# Fitting a nanobody to the helical face of a DUF1572 protein

The surface this nanobody covers is a helical face of a DUF1572 domain-containing protein from Chengkuizengella, where charged and polar side chains mix with a few hydrophobic ones. Every structure and binding verdict here comes from computation, not experiment.

Target sequence: MGKHYLETVIQNFEGLKSLGERAIIQVDESHINFSENENSNSVSIIVKHLHGNMKSRWEHFLEVDGESSGRNRDSEFEGSIHTKEELFSIWNEGWDFVFNAIHNLEENDLNKIITIRSQPLTVIQAIQRQVSHYSYHVGQIVYLSKLLSSSWDSLSIPKGKSKEFNKRMMNKNT

Starting nanobody: EVQLVESGGGLVQAGGSLRLSCVASGISIRHFSLAWYRQPPGNERDWVATISTDVTFSADSVKGRFTVSRDNAKNTLYLQMNSLEPEDTATYYCWDYINRIWGQGTLVTVSS

A model of the two together, with the target as the first chain:
Amino acid sequence: MGKHYLETVIQNFEGLKSLGERAIIQVDESHINFSENENSNSVSIIVKHLHGNMKSRWEHFLEVDGESSGRNRDSEFEGSIHTKEELFSIWNEGWDFVFNAIHNLEENDLNKIITIRSQPLTVIQAIQRQVSHYSYHVGQIVYLSKLLSSSWDSLSIPKGKSKEFNKRMMNKNT
Amino acid sequence: EVQLVESGGGLVQAGGSLRLSCVASGISIRHFSLAWYRQPPGNERDWVATISTDVTFSADSVKGRFTVSRDNAKNTLYLQMNSLEPEDTATYYCWDYINRIWGQGTLVTVSS
């Protein structure tokens, strides 16, 4: 159970990273800092928020509180990223913290207790918390990227093609 | 301990091709993003190309000529350089985003 759980978590995070970056690559560089109003976040801000969270939760994962003293939450929502190269650098560094931590886990680590803001949780609970959190923000990225793109390549089933897609999947199962 | 070792540099005539390799140890390149940078003589390091999970992207100056790829079984990042120009003369470095380390570099010299 534990080894299979860890493999499944890796696949989930790979899927989330893949989905987000396939969306981000389709956004014009001139739009990566666009926000509709002061209450909404740009693609760049969401990526900075993800990076800050990923670093805080996963760097030194078993050793320090998940809200370590090095995190600057306010800077995650300030400043701008000027190029897509910078955006992907921050995106990739964030995800690399996640994969480094998960890659270094063993089955017997899953029952260990860690803390986030001094609140205890198991390693499994911490992982699942981050799966939900990253799914939420990747969903925001996909929605916003589609809204901002001048042309859009579908990440799954092309609009209006669900019958053709379902037919192919049924044939694969026969 | 994480290490990156570049190889494949050398002297090549303009219009020629080279393939650079960056062998990683201590990390799995399947899950980690790596980048190629280059440092022309007397200049700062410039970004060349990055490989993420499902996307690659590169600087405008090399787009269409350079291709980044990886072989997860060999834990190796590649840079295929085609249609080389004298301006591509530089030391090429592999970069690891999380550990913030460079390889030793491999020199590419493009003669006209």

Numbering runs sequentially along each chain, not by an antibody scheme. Initially, the binder's CDR1 loop meets target residues including Glu14, Lys17 and Phe99. CDR2 covers Glu21, Arg22 and the hydrophobic pair Ile25 and Phe88, while CDR3 reaches Ser89, Glu93 and Asp96. Each step changes the running best, beginning with this design.

## Asp54 to Arg, Phe57 to Glu, Ile98 to Lys

Is this variant predicted to improve on the running best?

No, it is a step backward. No reliable pose emerges, so explanations are inferences. Binder Phe57 originally rests against target Ile25, Glu85 and Phe88. Glutamate would sacrifice hydrophobic cover and put a negative charge beside another.

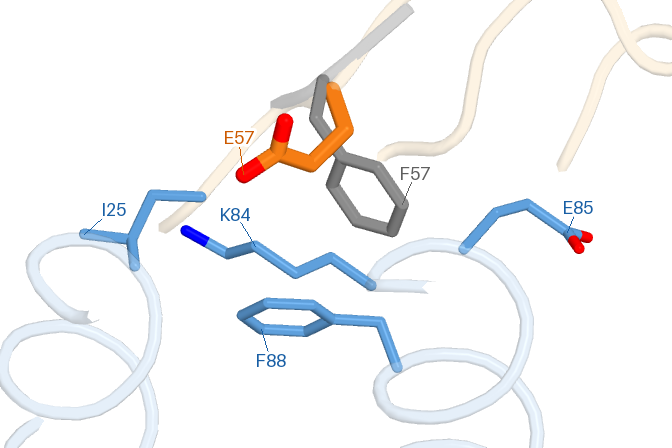
Phe57 to Glu overlaid on the earlier pose, with the old side chain gray, the new orange, and target Ile25, Glu85 and Phe88 blue. Throughout, dashed lines are the polar contacts of just the one model drawn; the text counts only contacts that most of the models share.

## Ser52 to Glu, Phe57 to Leu, Arg100 to Lys

Is the modelled effect on affinity positive, negative or null?

Negative. The binder's placement becomes uncertain. The changes put Ser52's hydrogen bond to target Asn92 and Arg100's salt bridge to target Glu93 at risk, and Glu52 might repel target Glu21.

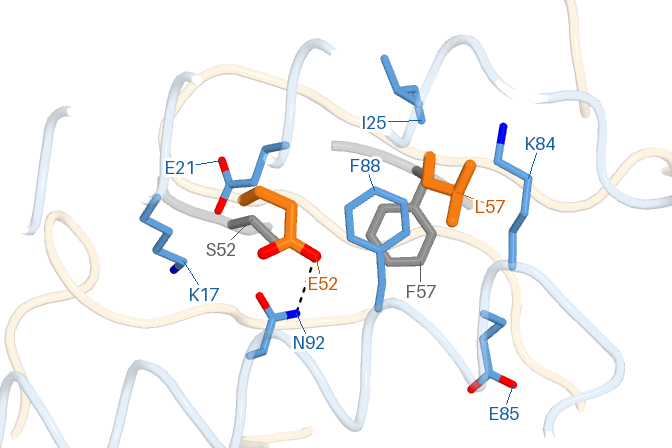
Ser52 to Glu and Phe57 to Leu, with target Glu21, Phe88 and Asn92.

## Ser52 to Lys, Tyr97 to Asp, Arg100 to Asn

What verdict do these changes earn for predicted binding?

Unfavourable; it goes down. No dependable complex is modelled. Neutral asparagine cannot keep the salt bridge to target Glu93, and aspartate lacks the ring that lies against target Ser89. Either loss could contribute.

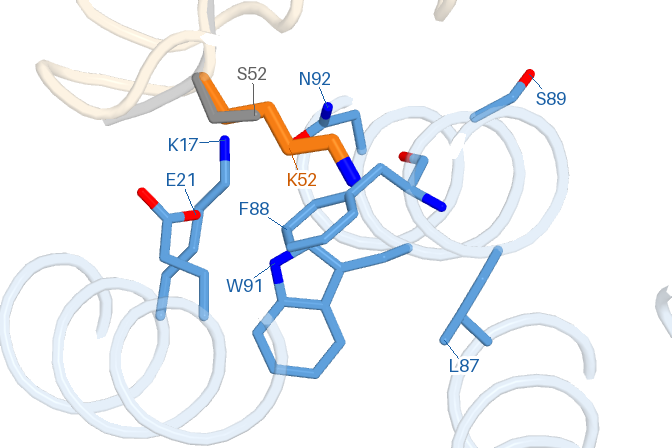
Ser52 to Lys on the earlier pose, with target Lys17, Phe88 and Asn92.

## Phe32 to His, Asp54 to Lys, Ile98 to Lys

Would these changes be expected to make binding worse or better?

Worse. The new contacts are unresolved. Binder Asp54 originally hydrogen-bonds to target Ser18 beside Arg22, which might repel lysine. Phe32's packing against target Asp96 and Asn100 may also suffer.

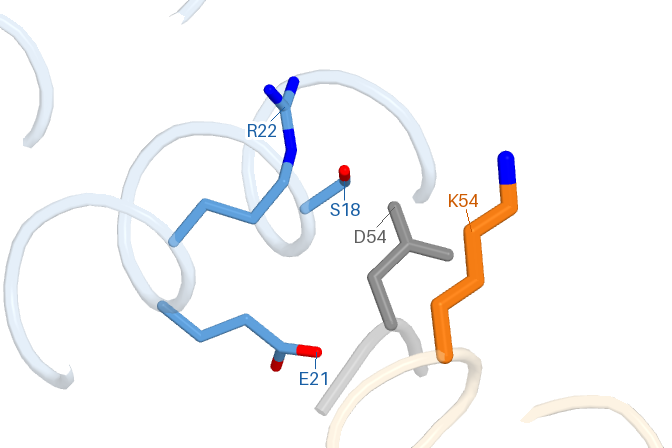
Asp54 to Lys on the earlier pose, with target Ser18, Glu21 and Arg22.

## Thr50 to Ser, Val55 to Ile, Tyr97 to Asp

What is the predicted consequence for binding?

Decline. The variant has no convincing pose. Binder Thr50 only grazes target Asn92, but Val55 nestles among target Glu21, Arg22, Ile25 and Phe88, where isoleucine may be too bulky. Losing Tyr97's ring is another possible cause.

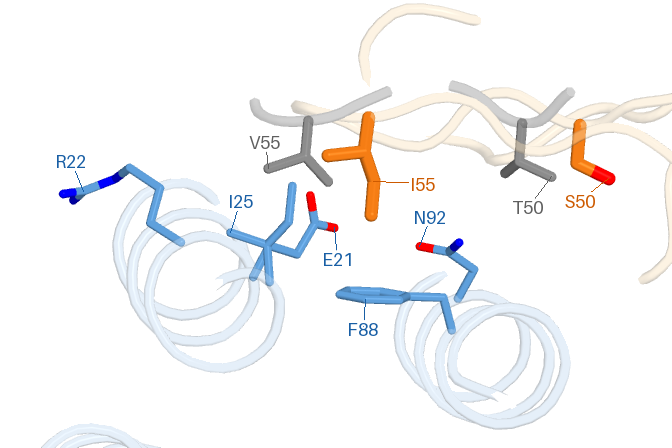
Val55 to Ile and Thr50 to Ser, with target Ile25, Phe88 and Asn92.

## Ser52 to Gly, Val55 to Glu, Tyr97 to Asp

Does computed binding improve on the running best?

No, it falls back. Placement is again uncertain. Glu55 would bring charge into a partly hydrophobic site beside target Glu21, while glycine removes the hydroxyl that bonds to target Asn92.

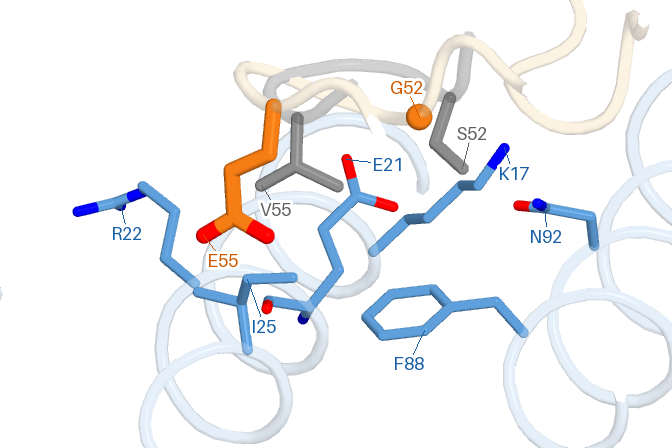
Val55 to Glu and Ser52 to Gly on the earlier pose, with target Glu21, Ile25 and Asn92.

## Phe32 to Trp, Thr53 to Leu, Phe57 to Tyr

Is the predicted effect on affinity positive, negative or null?

Negative. Binder Thr53 hydrogen-bonds to target Lys17, which a leucine side chain cannot do. The enlarged aromatics might also crowd the interface, though no trustworthy pose shows this.

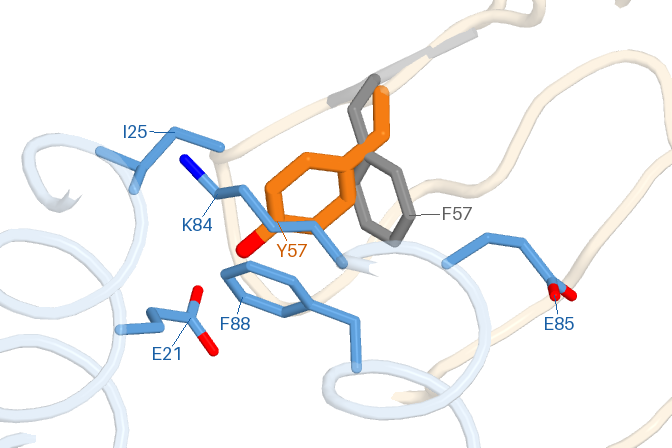
Phe57 to Tyr on the earlier pose, with target Ile25, Glu85 and Phe88.

## Ser52 to Tyr, Phe57 to Leu, Ile98 to Arg

What verdict would you give this variant for modelled binding?

Favourable; it rises sharply, and this becomes the running best. Tyr52 trades serine's hydrogen bond for packing against target Phe88 and Asn92. Leu57 retains contact with target Glu85 and Phe88. Arg98 exchanges isoleucine's contacts at target Asp96 and Phe97 for packing and a hydrogen bond at Asn100.

Elsewhere, binder Phe32 reaches target His103 and Thr53 gains a hydrogen bond to target Glu21, while Ser33 loses its bond to target Lys17. Aromatic cover and arginine's reach plausibly help, but no change is isolated, and Leu57 also appears in an earlier setback.

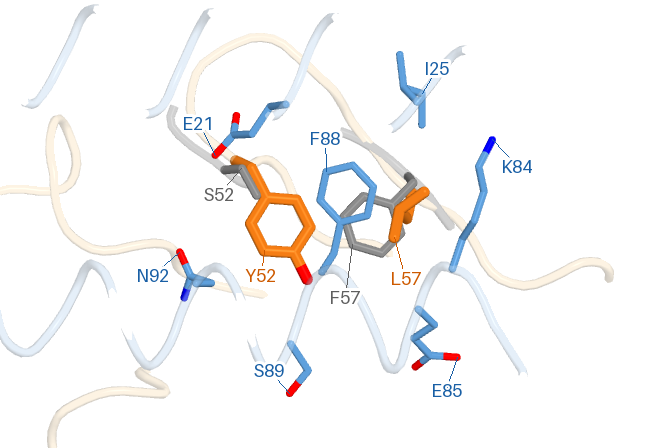
Phe57 to Leu and Ser52 to Tyr, with target Glu85, Phe88 and Asn92.

## Ser33 to Arg, Tyr52 to Phe, Asp54 to Arg

Would predicted binding become worse or better?

Far worse. No credible pose remains. In the running best, Asp54 forms a salt bridge with target Arg22, so arginine could turn attraction into repulsion. Bulky Arg33 may also fit poorly where serine bonds to target Asn92.

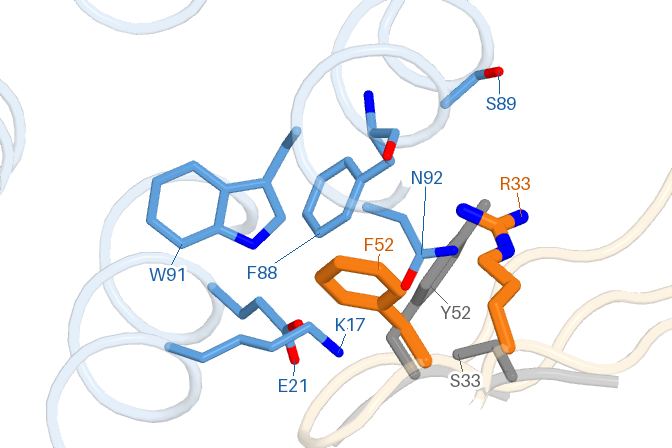
Tyr52 to Phe and Ser33 to Arg on the earlier pose, with target Lys17, Phe88 and Asn92.

## Phe32 to Gln, Leu57 to Met, Arg98 to Leu

In brief, what is the computed consequence for binding?

Steep decline. Phe32 lies against target Asp96, Phe99, Asn100 and His103, whereas glutamine merely brushes Asp96. Leu98 still touches target Asn100 but loses the hydrogen bond. These losses apparently outweigh Met57's added contact with target Lys84.

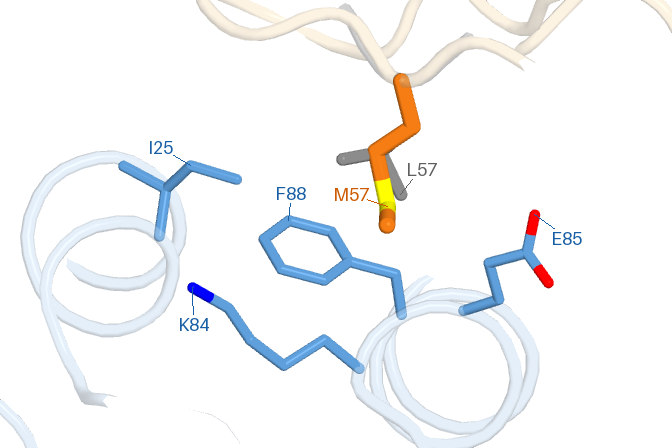
Leu57 to Met, with target Lys84, Glu85 and Phe88.

## Arg30 to Leu, Phe32 to Leu, Leu57 to Thr

Is this variant expected to bind better than the running best?

No, it is a large step backward. The binder adopts a different pose. Leu30 loses arginine's salt bridge to target Glu14, while Leu32 and Thr57 only skim the target. Weakening several anchors together probably explains the shift.

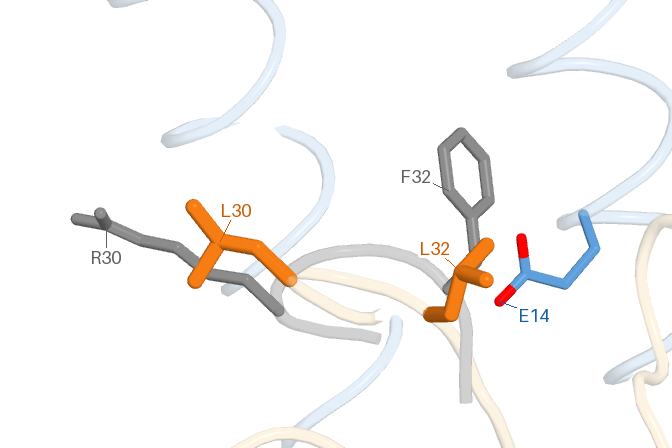
Phe32 to Leu and Arg30 to Leu, with target Glu14 and the old binder overlaid on the new pose.

## His31 to Val, Ser33 to Ala, Asp54 to Ala

Is the computed effect on affinity positive, negative or null?

Positive, and all three changes carry forward. Val31 keeps packing against target Glu14 but loses histidine's hydrogen bonds to Glu14 and His103. Ala33 gives up the bond to target Asn92. Ala54 loses the salt bridge, yet still touches target Ser18 and Arg22 and keeps its backbone bond to Glu21.

Binder Thr53 gains packing against target Lys17, while Phe32 retains only target Phe99. The contacts do not readily explain the gain; perhaps burying fewer polar groups lowers the cost of shedding water.

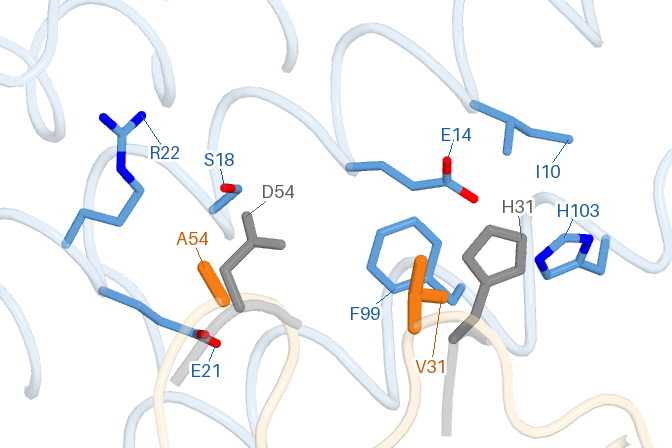
His31 to Val and Asp54 to Ala, with target Glu14, Ser18, Glu21 and Arg22.

## Ser28 to Thr, Thr56 to Ala, Asn99 to Arg

What is the verdict on predicted binding?

Unfavourable; it drops. Binder positions 28 and 99 make no lasting target contact before or after, and either residue at 56 just grazes target Ile25. The contacts leave this decline unexplained.

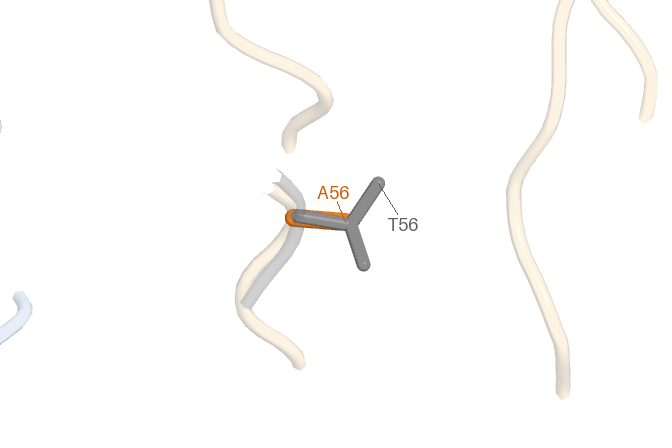
Thr56 to Ala, with no target residue close enough to draw.

## Leu34 to Phe, Ser58 to Tyr, Arg100 to Lys

Would modelled binding become worse or better?

Neither; it is roughly equal, so the running best stays. None of these positions holds a steady target contact before or after, Arg100's original salt bridge having already gone. Binder Val31 gains contacts with target Lys17 and Phe99 while Leu57 loses target Ile25, possibly cancelling out.

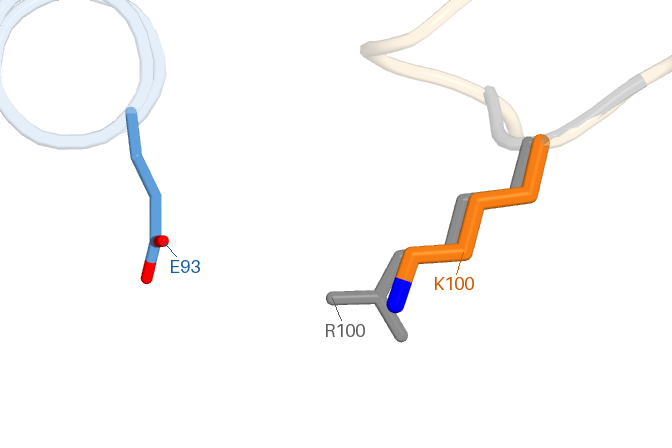
Arg100 to Lys, with target Glu93.

## Phe32 to Asp, Leu57 to Ile, Arg98 to Trp

Briefly, what happens to predicted binding?

A large decline. The binder cannot be placed reliably. Aspartate substitutes charge for the ring against target Phe99, and tryptophan may not reproduce arginine's bond to target Asn100. Ile57's different branching could also matter.

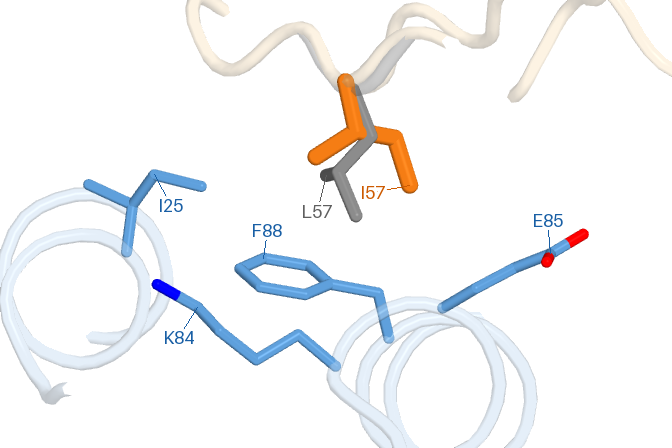
Leu57 to Ile on the earlier pose, with target Ile25, Glu85 and Phe88.

## Ser28 to Thr, Leu34 to Phe, Thr56 to Ala

Is this variant predicted to improve on the running best?

Yes, and it takes over. Thr28 and Phe34 make no steady target contact, and Ala56 only brushes target Ile25. However, binder Val31 gains a backbone hydrogen bond to target Lys17 and packing against Phe99. Phe32 regains target His103, while Thr53 leaves target Ser18.

Both Phe34 variants show those Val31 gains, suggesting that it reshapes CDR1 indirectly. Still, each change appears earlier without overall benefit, so the combination seems to matter.

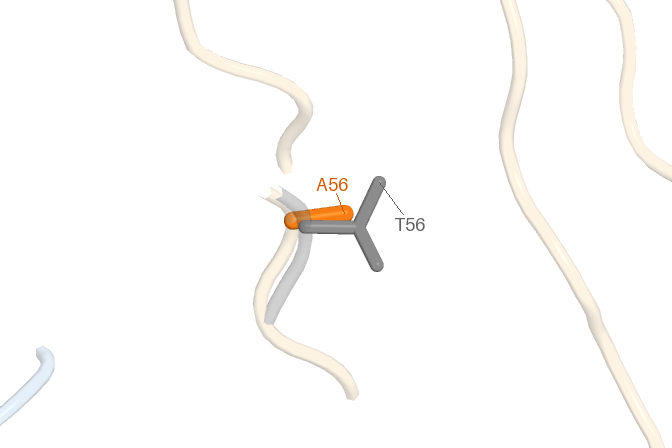
Thr56 to Ala, with no target residue near enough to show.

## What this target wants from a binder

That last variant is the overall best, with a confidently modelled interface and far better predicted binding than the start. It carries Thr28, Val31, Ala33, Phe34, Tyr52, Ala54, Ala56, Leu57 and Arg98.

Final nanobody: EVQLVESGGGLVQAGGSLRLSCVASGITIRVFAFAWYRQPPGNERDWVATIYTAVALSADSVKGRFTVSRDNAKNTLYLQMNSLEPEDTATYYCWDYRNRIWGQGTLVTVSS

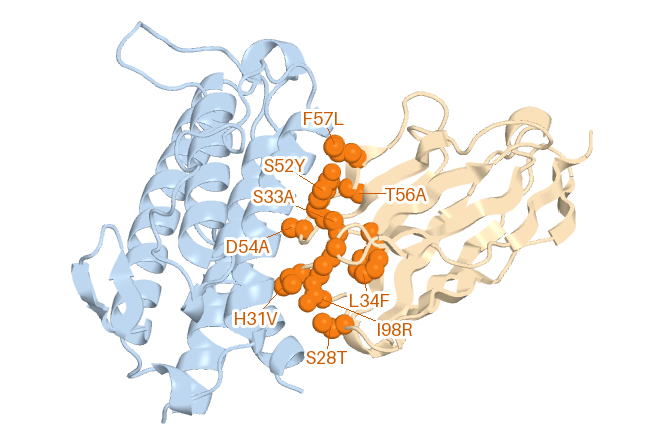
The final complex, with the target pale blue, the binder pale orange and the changed side chains as orange spheres.

The predictions favour hydrophobic cover around target Phe88 and Ile25, supplied by binder Tyr52, Val55 and Leu57, with framework Trp47 against target Glu85. Alongside, small Thr53 and Ala54 make backbone bonds to target Glu21, and threonine also bonds to target Lys17. Nonpolar Val31 and aromatic Phe32 cover target Phe99. Long polar side chains complete the interface: Arg30 pairs with target Glu14, and Arg98 bonds to target Asn100.

Because changes come in groups, the warnings are tentative. The predictions disfavour positive charge at binder position 54, charge at 52, acids at 55, 57 or 97, and losing the aromatic ring at 32. They favour keeping the hydrophobic patches covered over preserving every hydrogen bond.